Scientist: The target is a META domain-containing protein from Altericroceibacterium, with the sequence MRWSISCVLLLSLSACAIRPSADHQLADTRWRVTELDGEKPVGEKSADLTFSSNSLSANIGCNQIKGEWRVEERRLIAGPFGQTRMECRDIGLFEQEQALQSLLVASPTLTIENGRLTLQSSGHKAVLQQLNRQP

The starting nanobody, numbered sequentially along its chain, is QVQLQESGGGVVGPGGSLRLACAFSGRTDVINIAAWFRQTPGEERDFVAAIKWKKGTISYGDFVEGRFTITRDNAKNTVNLQMNFLKPEDTADYYCAARAIFPDGETSNYWGQGTQVTVSS

Computed backbone of the complex, before any changes:
């Protein structure tokens, strides 16, 4: 009776100890921008970030970008980016694309909470909602 | 609900200057972004310049390279494009455009009819 209680407590603490790193929480996920610098994204198509194990791709307005990513000390380190060369054909898309790309290359701080990703630099802030995991 | 009218197009020689104007009327209180685009026949529309209506933040397409200047006159509800050092490649229809954000959060885009700029060789 007296020694049985101690074994149960040790097992329960071990089961609850592991939280995934930000790398694991981002790998193989897709995120939709819901807010950029306090405004909703522009355009008919969504602005999305897709993380593979070591590659970040994004459709952020007029162009797609792709580059490597990692997390260091709760900062997203991303790029250098390759980029398509599509012309911006709707109002506000060029500005949105420039702001989001500037944010990503600025090694923004990141916070992940309940399917929400927040990226913050000194110049820009994005809020993103997690989509279903990439197949 | 927002009307746009361009003016100031015309014909100039290489190295010349033109000033385009866009007059806004109707629901001008909801304008978020004013912009200029251009289009040559058979090609897709190119971004030229934009100004955020309240903050005044300005952006330019890469080909502008300091040759064009966008300005806003709030008292007259106009946006102007000063175009300097014009090249034959600048020949196009120039369109004024606006993005509106209404109090309920809905957005709409508005386009003018265009004004022709021709830089003759």
């Amino acid at each position: 009776m007296r020694w049985s209680i101690s074994c149960v407590l040790l097992l329960s603490l071990s089961a609850c100890a592991i939280r995934p790193s930000a790398d694991h929480q981002l790998a193989d996920t897709r995120w939709r921008v819901t807010e950029l610098d306090g405004e909703k994204p522009v355009g008919e198509k969504s602005a999305d970030l897709t993380f593979s194990s070591n590659s970040l791709s994004a459709n952020i307005g007029c162009n797609q970008i792709k580059g490597e990513w990692r997390v260091e000390e709760r900062r997203l380190i991303a790029g250098p980016f390759g980029q398509t060369r599509m012309e911006c054909r709707d109002i506000g898309l060029f500005e949105q694309e420039q702001a989001l790309q500037s944010l990503l290359v600025a090694s923004p701080t990141l916070t992940i909470e309940n399917g929400r990703l927040t990226l913050q630099s000194s110049g820009h802030k994005a809020v993103l909602q997690q989509l279903n995991r990439q197949p | 609900q927002v009307q746009l009218q361009e003016s100031g197009g015309g014909v100039v020689g290489p190295g010349g200057s033109l000033r385009l104007a866009c007059a806004f009327s109707g629901r001008t209180d909801v304008i978020n972004i004013a912009a200029w685009f251009r289009q040559t026949p058979g090609e897709e529309r190119d971004f030229v310049a934009a100004i955020k209506w309240k903050k005044g933040t300005i952006s330019y397409g890469d080909f502008v390279e300091g040759r064009f200047t966008i300005t806003r006159d709030n008292a007259k509800n106009t946006v102007n494009l000063q175009m300097n050092f014009l090249k034959p490649e600048d020949t196009a229809d120039y369109y004024c455009a606006a993005r509106a954000i209404f109090p309920d959060g809905e957005t709409s885009n508005y386009w003018g009819q265009g004004t022709q700029v021709t830089v003759s060789s």

All structures and binding effects here come from prediction rather than measurement.

Scientist: Would ordering Ala97→Ile give me a better binder than the starting design, our template? Ala97, in CDR3, rests against the target's Ile91.

Colleague: No, a far worse one is predicted, with no reliable binding pose. A bulky, branched side chain probably doesn't fit beside Ile91.

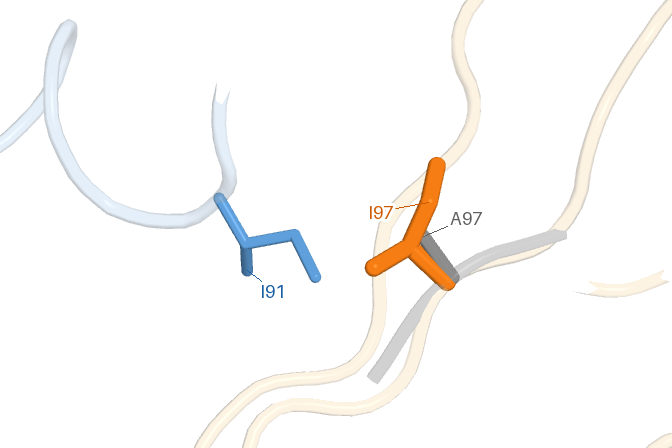
Ala97→Ile is overlaid on the template's pose, with the old side chain gray, the new one orange and target Ile91 blue. Throughout, dashed lines are the polar contacts of just the one model drawn; the text follows the consensus of the predictions, so the two can differ.

Scientist: Would Ser59→Phe + Arg99→Gly be preferred over the template? Ser59, in CDR2, touches target Phe94 and hydrogen-bonds to Glu95; Arg99, in CDR3, lies against target Val42 and Ile91.

Colleague: No, the template is predicted to bind far better, and the variant's placement is uncertain. Glycine leaves no side chain to cover Ile91, but the two effects can't be separated.

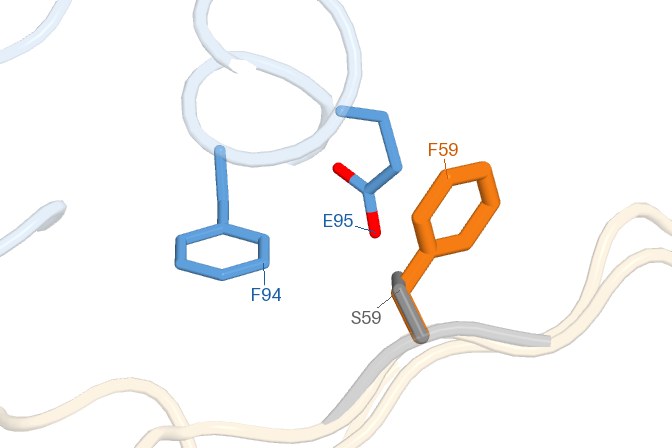
Ser59→Phe is overlaid on the template's pose beside target Phe94 and Glu95.

Scientist: Is Asn32→Phe + Lys52→His favourable or unfavourable? Asn32, in CDR1, grazes target Glu39, and Lys52, in CDR2, forms a salt bridge with it.

Colleague: Strongly unfavourable in the prediction, with no convincing pose. Mostly uncharged histidine would replace lysine poorly, and phenylalanine offers a carboxylate little, so either could contribute.

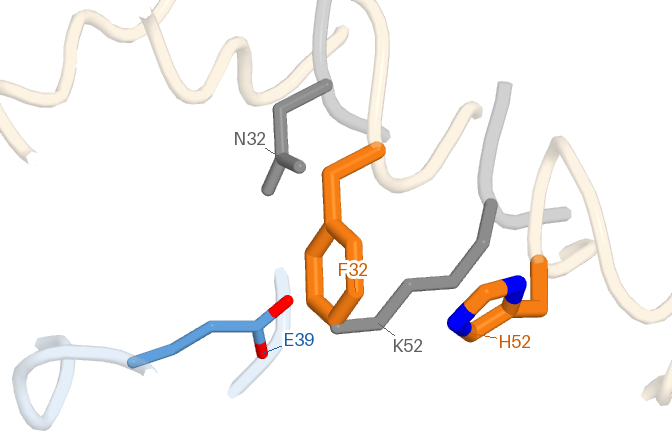
Asn32→Phe + Lys52→His is shown with target Glu39.

Scientist: I'm planning Lys54→Arg + Ser108→Glu, in CDR2 and CDR3, where neither residue keeps contact with the target. What happens to binding?

Colleague: Predicted binding stays put, probably because neither replacement engages the target either. The nanobody's Arg45 merely trades one hydrogen bond to target Arg89 for another. The template stays.

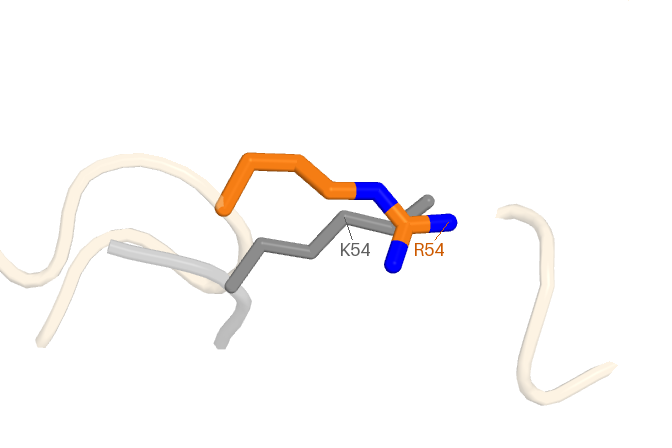
Lys54→Arg is shown with no target residue near enough to draw.

Scientist: Is Asn32→Tyr alone, at that glancing contact with target Glu39, likely to be harmful?

Colleague: Yes, it is predicted to harm binding, and the pose becomes uncertain. A large ring may suit this spot less well than a small amide.

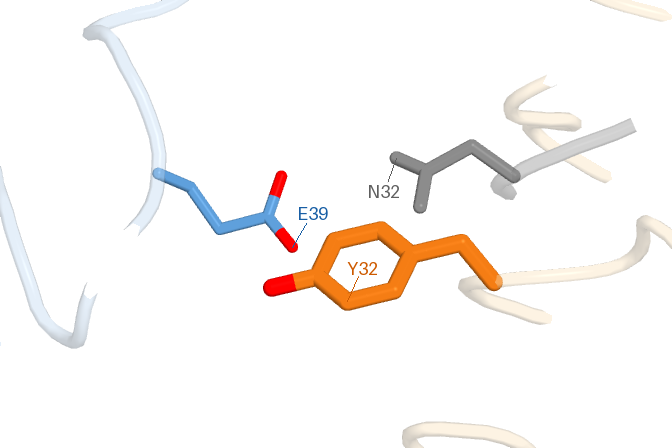
Asn32→Tyr is shown with target Glu39.

Scientist: What does Lys52→Asn + Ser108→Glu do? Lys52 pairs with target Glu39, while Ser108 has no lasting contact.

Colleague: Decline, as predicted, with no dependable pose. Ser108→Glu appeared harmless in its earlier pairing, so losing lysine's charge is the likelier cause.

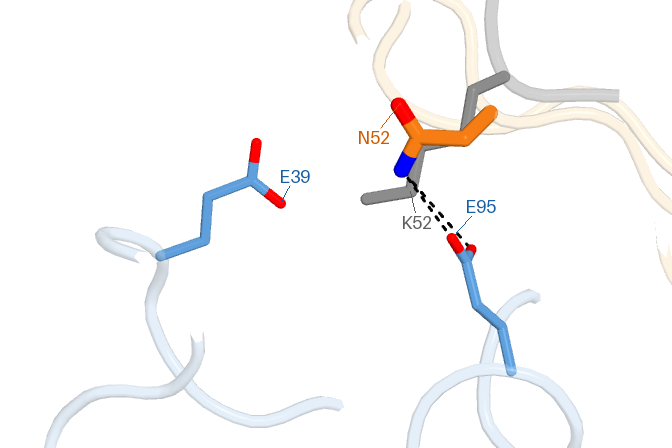
Lys52→Asn is shown with target Glu39 and Glu95.

Scientist: Would Arg99→Leu + Asp104→Gly give me a better binder? Arg99 meets target Val42 and Ile91; Asp104, also in CDR3, has no stable partner on the target.

Colleague: No, a much worse one is expected, without a clear pose. Leucine may fit poorly despite its hydrophobic neighbours, or glycine may loosen the loop.

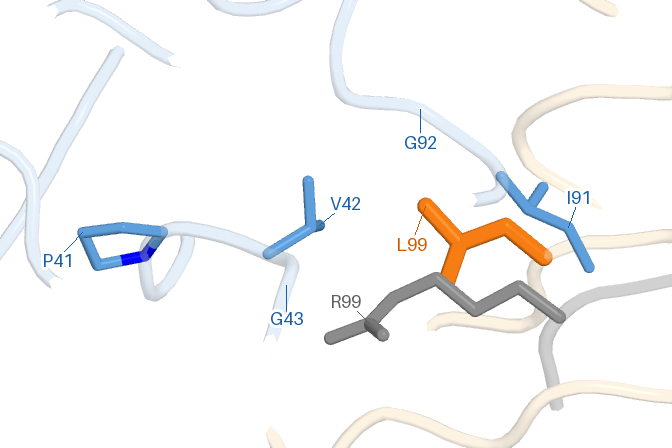
Arg99→Leu is shown with target residues including Val42 and Ile91.

Scientist: Would Ala35→Val + Arg99→Asn be preferred? Ala35, in CDR1, only brushes target Ile91, which Arg99 covers along with Val42.

Colleague: No, the prediction heavily favours the template and cannot place the variant reliably. Valine might crowd Ile91, or asparagine might be too short to cover it.

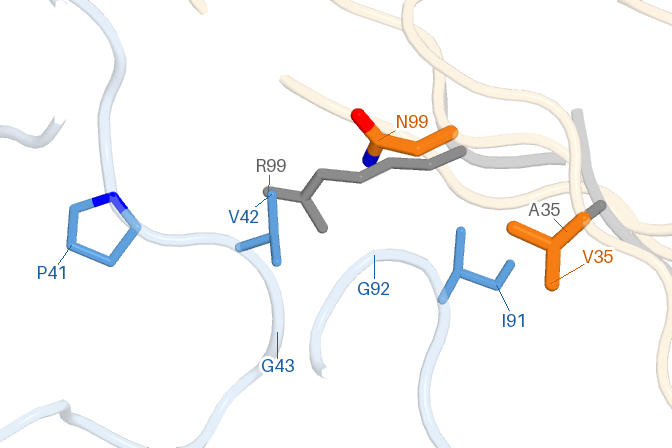
Ala35→Val + Arg99→Asn is shown with target residues including Val42, Ile91 and Gly92.

Scientist: How does Ile33→Trp + Arg99→Phe affect binding? Ile33, in CDR1, and Arg99 both contact target Ile91, and Arg99 also reaches Val42.

Colleague: Very unfavourably, by prediction, and no trustworthy pose emerges. Two aromatics may overfill the space around Ile91, though neither is singled out.

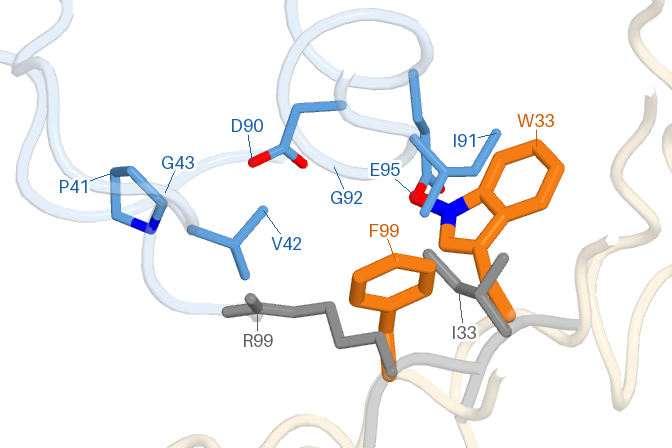
Ile33→Trp + Arg99→Phe is shown with target residues including Val42, Ile91 and Glu95.

Scientist: What happens with Ala35→Trp + Lys52→Leu? Ala35 skims target Ile91, and Lys52 bridges to target Glu39.

Colleague: Predicted binding decreases sharply, leaving the pose unresolved. Leucine cannot make the salt bridge and tryptophan probably lacks room; either could be responsible.

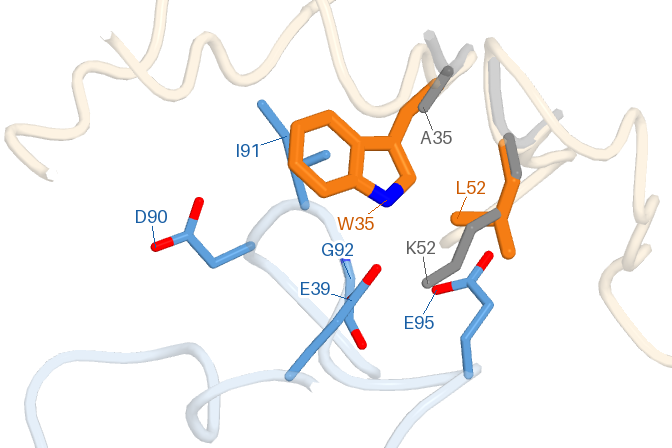
Ala35→Trp + Lys52→Leu is overlaid on the template's pose near target residues including Glu39 and Ile91.

Scientist: Is Ala98→Lys likely to hurt? This CDR3 alanine hardly meets target Ile91.

Colleague: No, it is predicted to be neutral, so the template stays. Lysine makes equally little contact, suggesting it points away, and an added backbone hydrogen bond from the nanobody's Arg45 to target Arg89 brings no evident benefit.

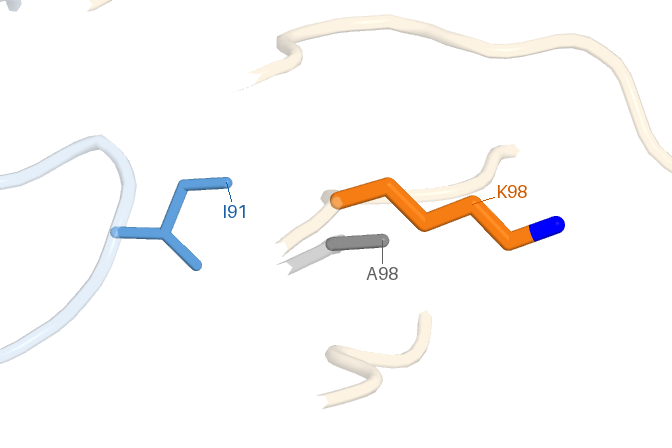
Ala98→Lys is shown with target Ile91.

Scientist: Ile33 sits against target Ile91. What is the consequence of Ile33→Arg?

Colleague: Improvement, in the prediction, making this the new template. Arginine keeps the Ile91 contact and forms salt bridges with target Glu39 and Glu95. Its hydrocarbon stem and charged tip probably suit a hydrophobic spot bordered by acids. The nanobody's Ala35 now presses on Ile91 and its Ala50 on Glu95, though Ser59 loses its hydrogen bond and Trp111 shifts from target Ile91 to Asp90.

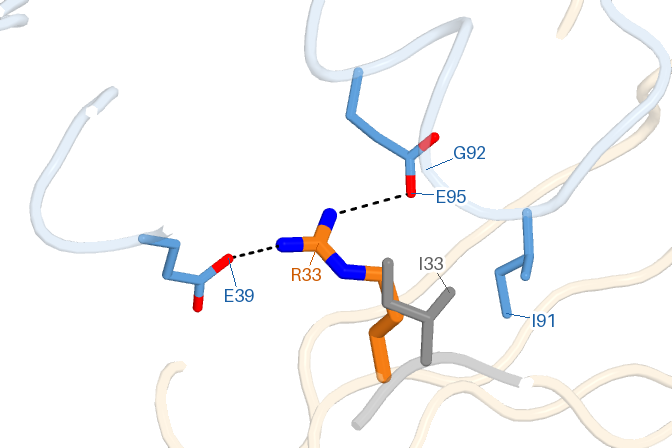
Ile33→Arg is shown with target Glu39, Ile91, Gly92 and Glu95.

Scientist: Would Arg33→Val + Ala34→Thr give me something better still? Arg33 holds target Glu39, Glu95 and Ile91; neighbouring Ala34 scarcely contacts Ile91.

Colleague: No, a far worse binder is predicted. Valine still meets Ile91 and threonine remains marginal. The two lost salt bridges are the likely cause, although threonine may contribute.

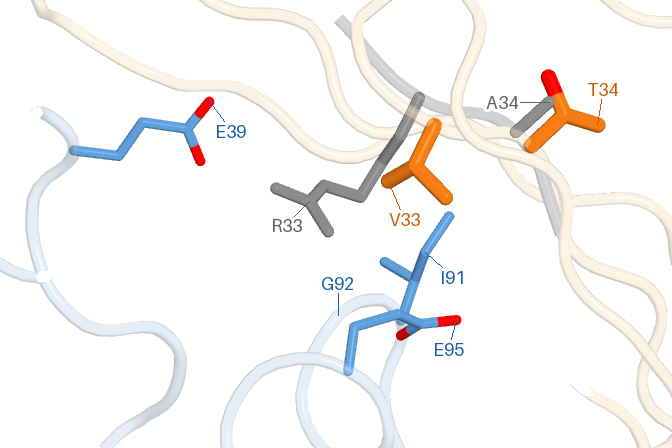
Arg33→Val + Ala34→Thr is shown with target Glu39, Ile91, Gly92 and Glu95.

Scientist: Would Ala34→Ser + Ala97→Pro be preferred over the template? Ala34 grazes target Ile91, and Ala97 sits against it.

Colleague: Yes, it is predicted to bind better, and both changes join the template. The contacts are unchanged, so they don't explain the gain. Compact proline may fit where isoleucine could not and stiffen the base of CDR3, but serine could also deserve credit.

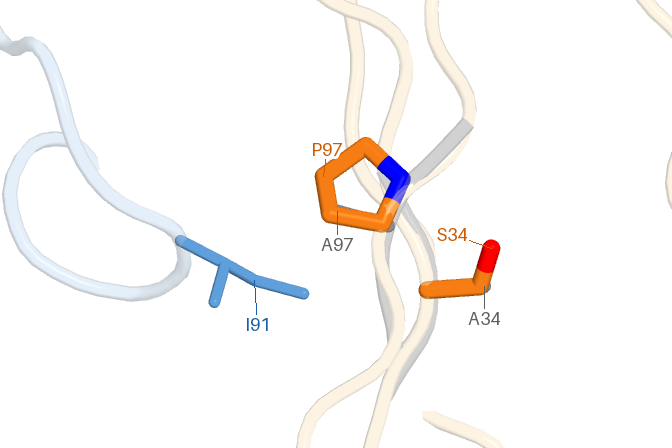
Ala34→Ser + Ala97→Pro is shown with target Ile91.

Scientist: Is Arg99→Ala by itself favourable, given arginine's contacts with target Val42 and Ile91?

Colleague: It is predicted to be highly unfavourable. Alanine still touches Ile91 but loses Val42, while the nanobody's Arg33 gains contact with target Gly92. A methyl group probably covers too little of this surface.

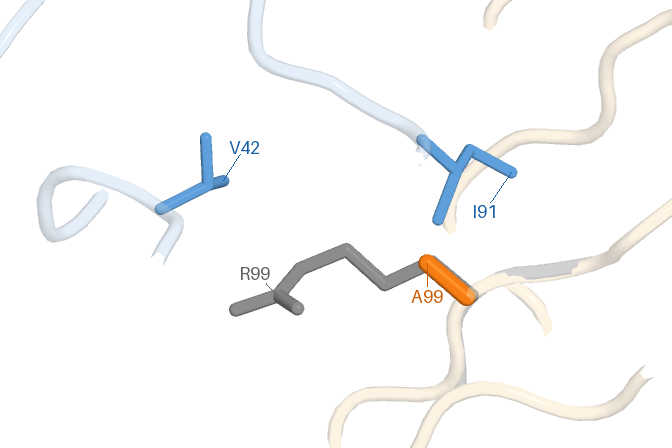
Arg99→Ala is shown with target Val42 and Ile91.

Scientist: I'm considering Ala35→Glu, where alanine now nestles against target Ile91. What happens?

Colleague: Predicted binding drops steeply. Glutamate keeps that contact and hydrogen-bonds to the backbone of target Gly92, but brings its negative charge near target Glu95. The nanobody's Asn109 also loses its hydrogen bond to target Asp90. Repulsion and partial burial of the charge probably outweigh the new bond.

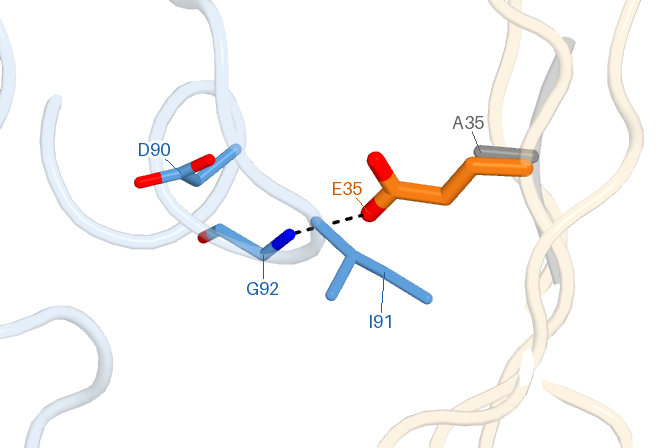
Ala35→Glu is shown with target Asp90, Ile91 and Gly92.

Scientist: Is Ser59→Trp + Arg99→Gln likely to be harmful? Ser59 touches target Phe94, and Arg99 touches target Val42 and Ile91.

Colleague: No, it is predicted to be beneficial, and becomes the template. Tryptophan lies against the target's helical Phe94 and Glu95, plausibly burying more surface. Glutamine keeps Ile91 without Val42, and Arg33 again reaches target Gly92. Neither change can be credited alone, but position 99 apparently can do without a positive charge.

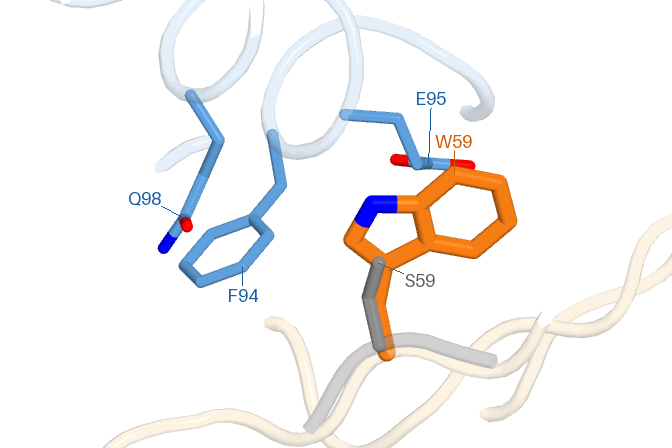
Ser59→Trp is shown with target Phe94, Glu95 and Gln98.

Scientist: Gln99 rests on target Ile91. What follows from Gln99→Tyr?

Colleague: Decline, says the prediction. Tyrosine keeps Ile91 and regains target Val42, but Arg33 loses target Gly92. Reaching Val42 is apparently not enough, and a rigid ring may fit less well than a long, flexible side chain.

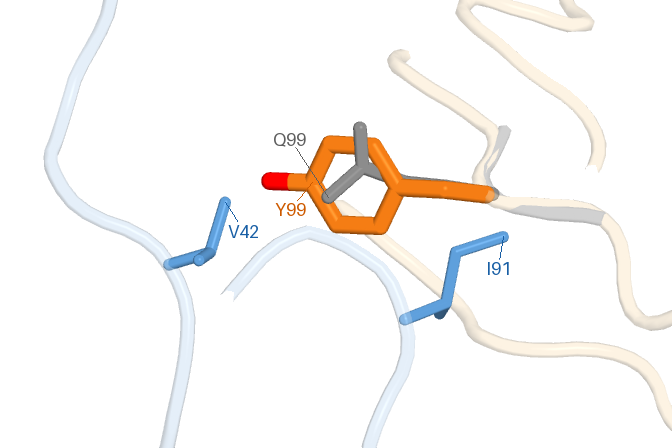
Gln99→Tyr is shown with target Val42 and Ile91.

Scientist: Which design is best overall?

Colleague: The one carrying Ile33→Arg + Ala34→Ser + Ser59→Trp + Ala97→Pro + Arg99→Gln. It is predicted to bind far better than the start, with a confidently modelled interface. Its sequence is QVQLQESGGGVVGPGGSLRLACAFSGRTDVINRSAWFRQTPGEERDFVAAIKWKKGTIWYGDFVEGRFTITRDNAKNTVNLQMNFLKPEDTADYYCPAQAIFPDGETSNYWGQGTQVTVSS

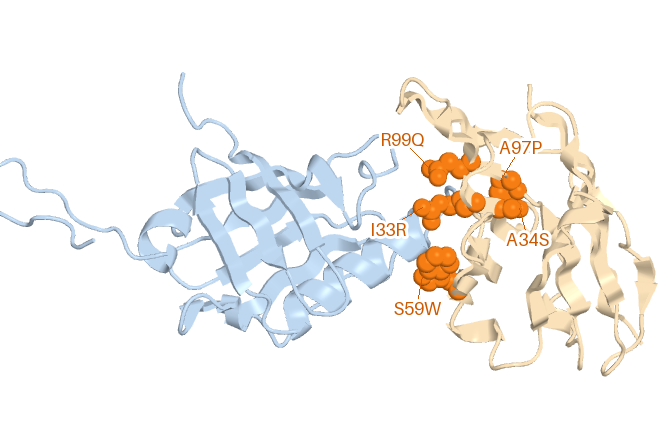
The final complex shows the target in pale blue, the nanobody in pale orange and the changed side chains as orange spheres.

Scientist: What does this target want from a binder?

Colleague: The predictions favour a close fit around its loop residue Ile91, made by the nanobody's Arg33, Ala35, Phe37, Pro97, Gln99 and Asn109. Positions 35 and 97 seem to need compact side chains, and 99 a long, flexible, polar one.

They also favour positive charge at nanobody positions 33 and 52: both pair with target Glu39, and Arg33 also with Glu95. Asn32 adds a hydrogen bond to Glu39. The aromatics Phe47 and Trp59 cover target Phe94, while framework Glu44 and Arg45, never varied here, hold target Arg89 by a salt bridge and a hydrogen bond.

The predictions argue against aromatics at 32 or 99, alanine at 99, isoleucine at 97, an acid at 35 and, less certainly because those changes came in pairs, giving up the charges at 33 and 52.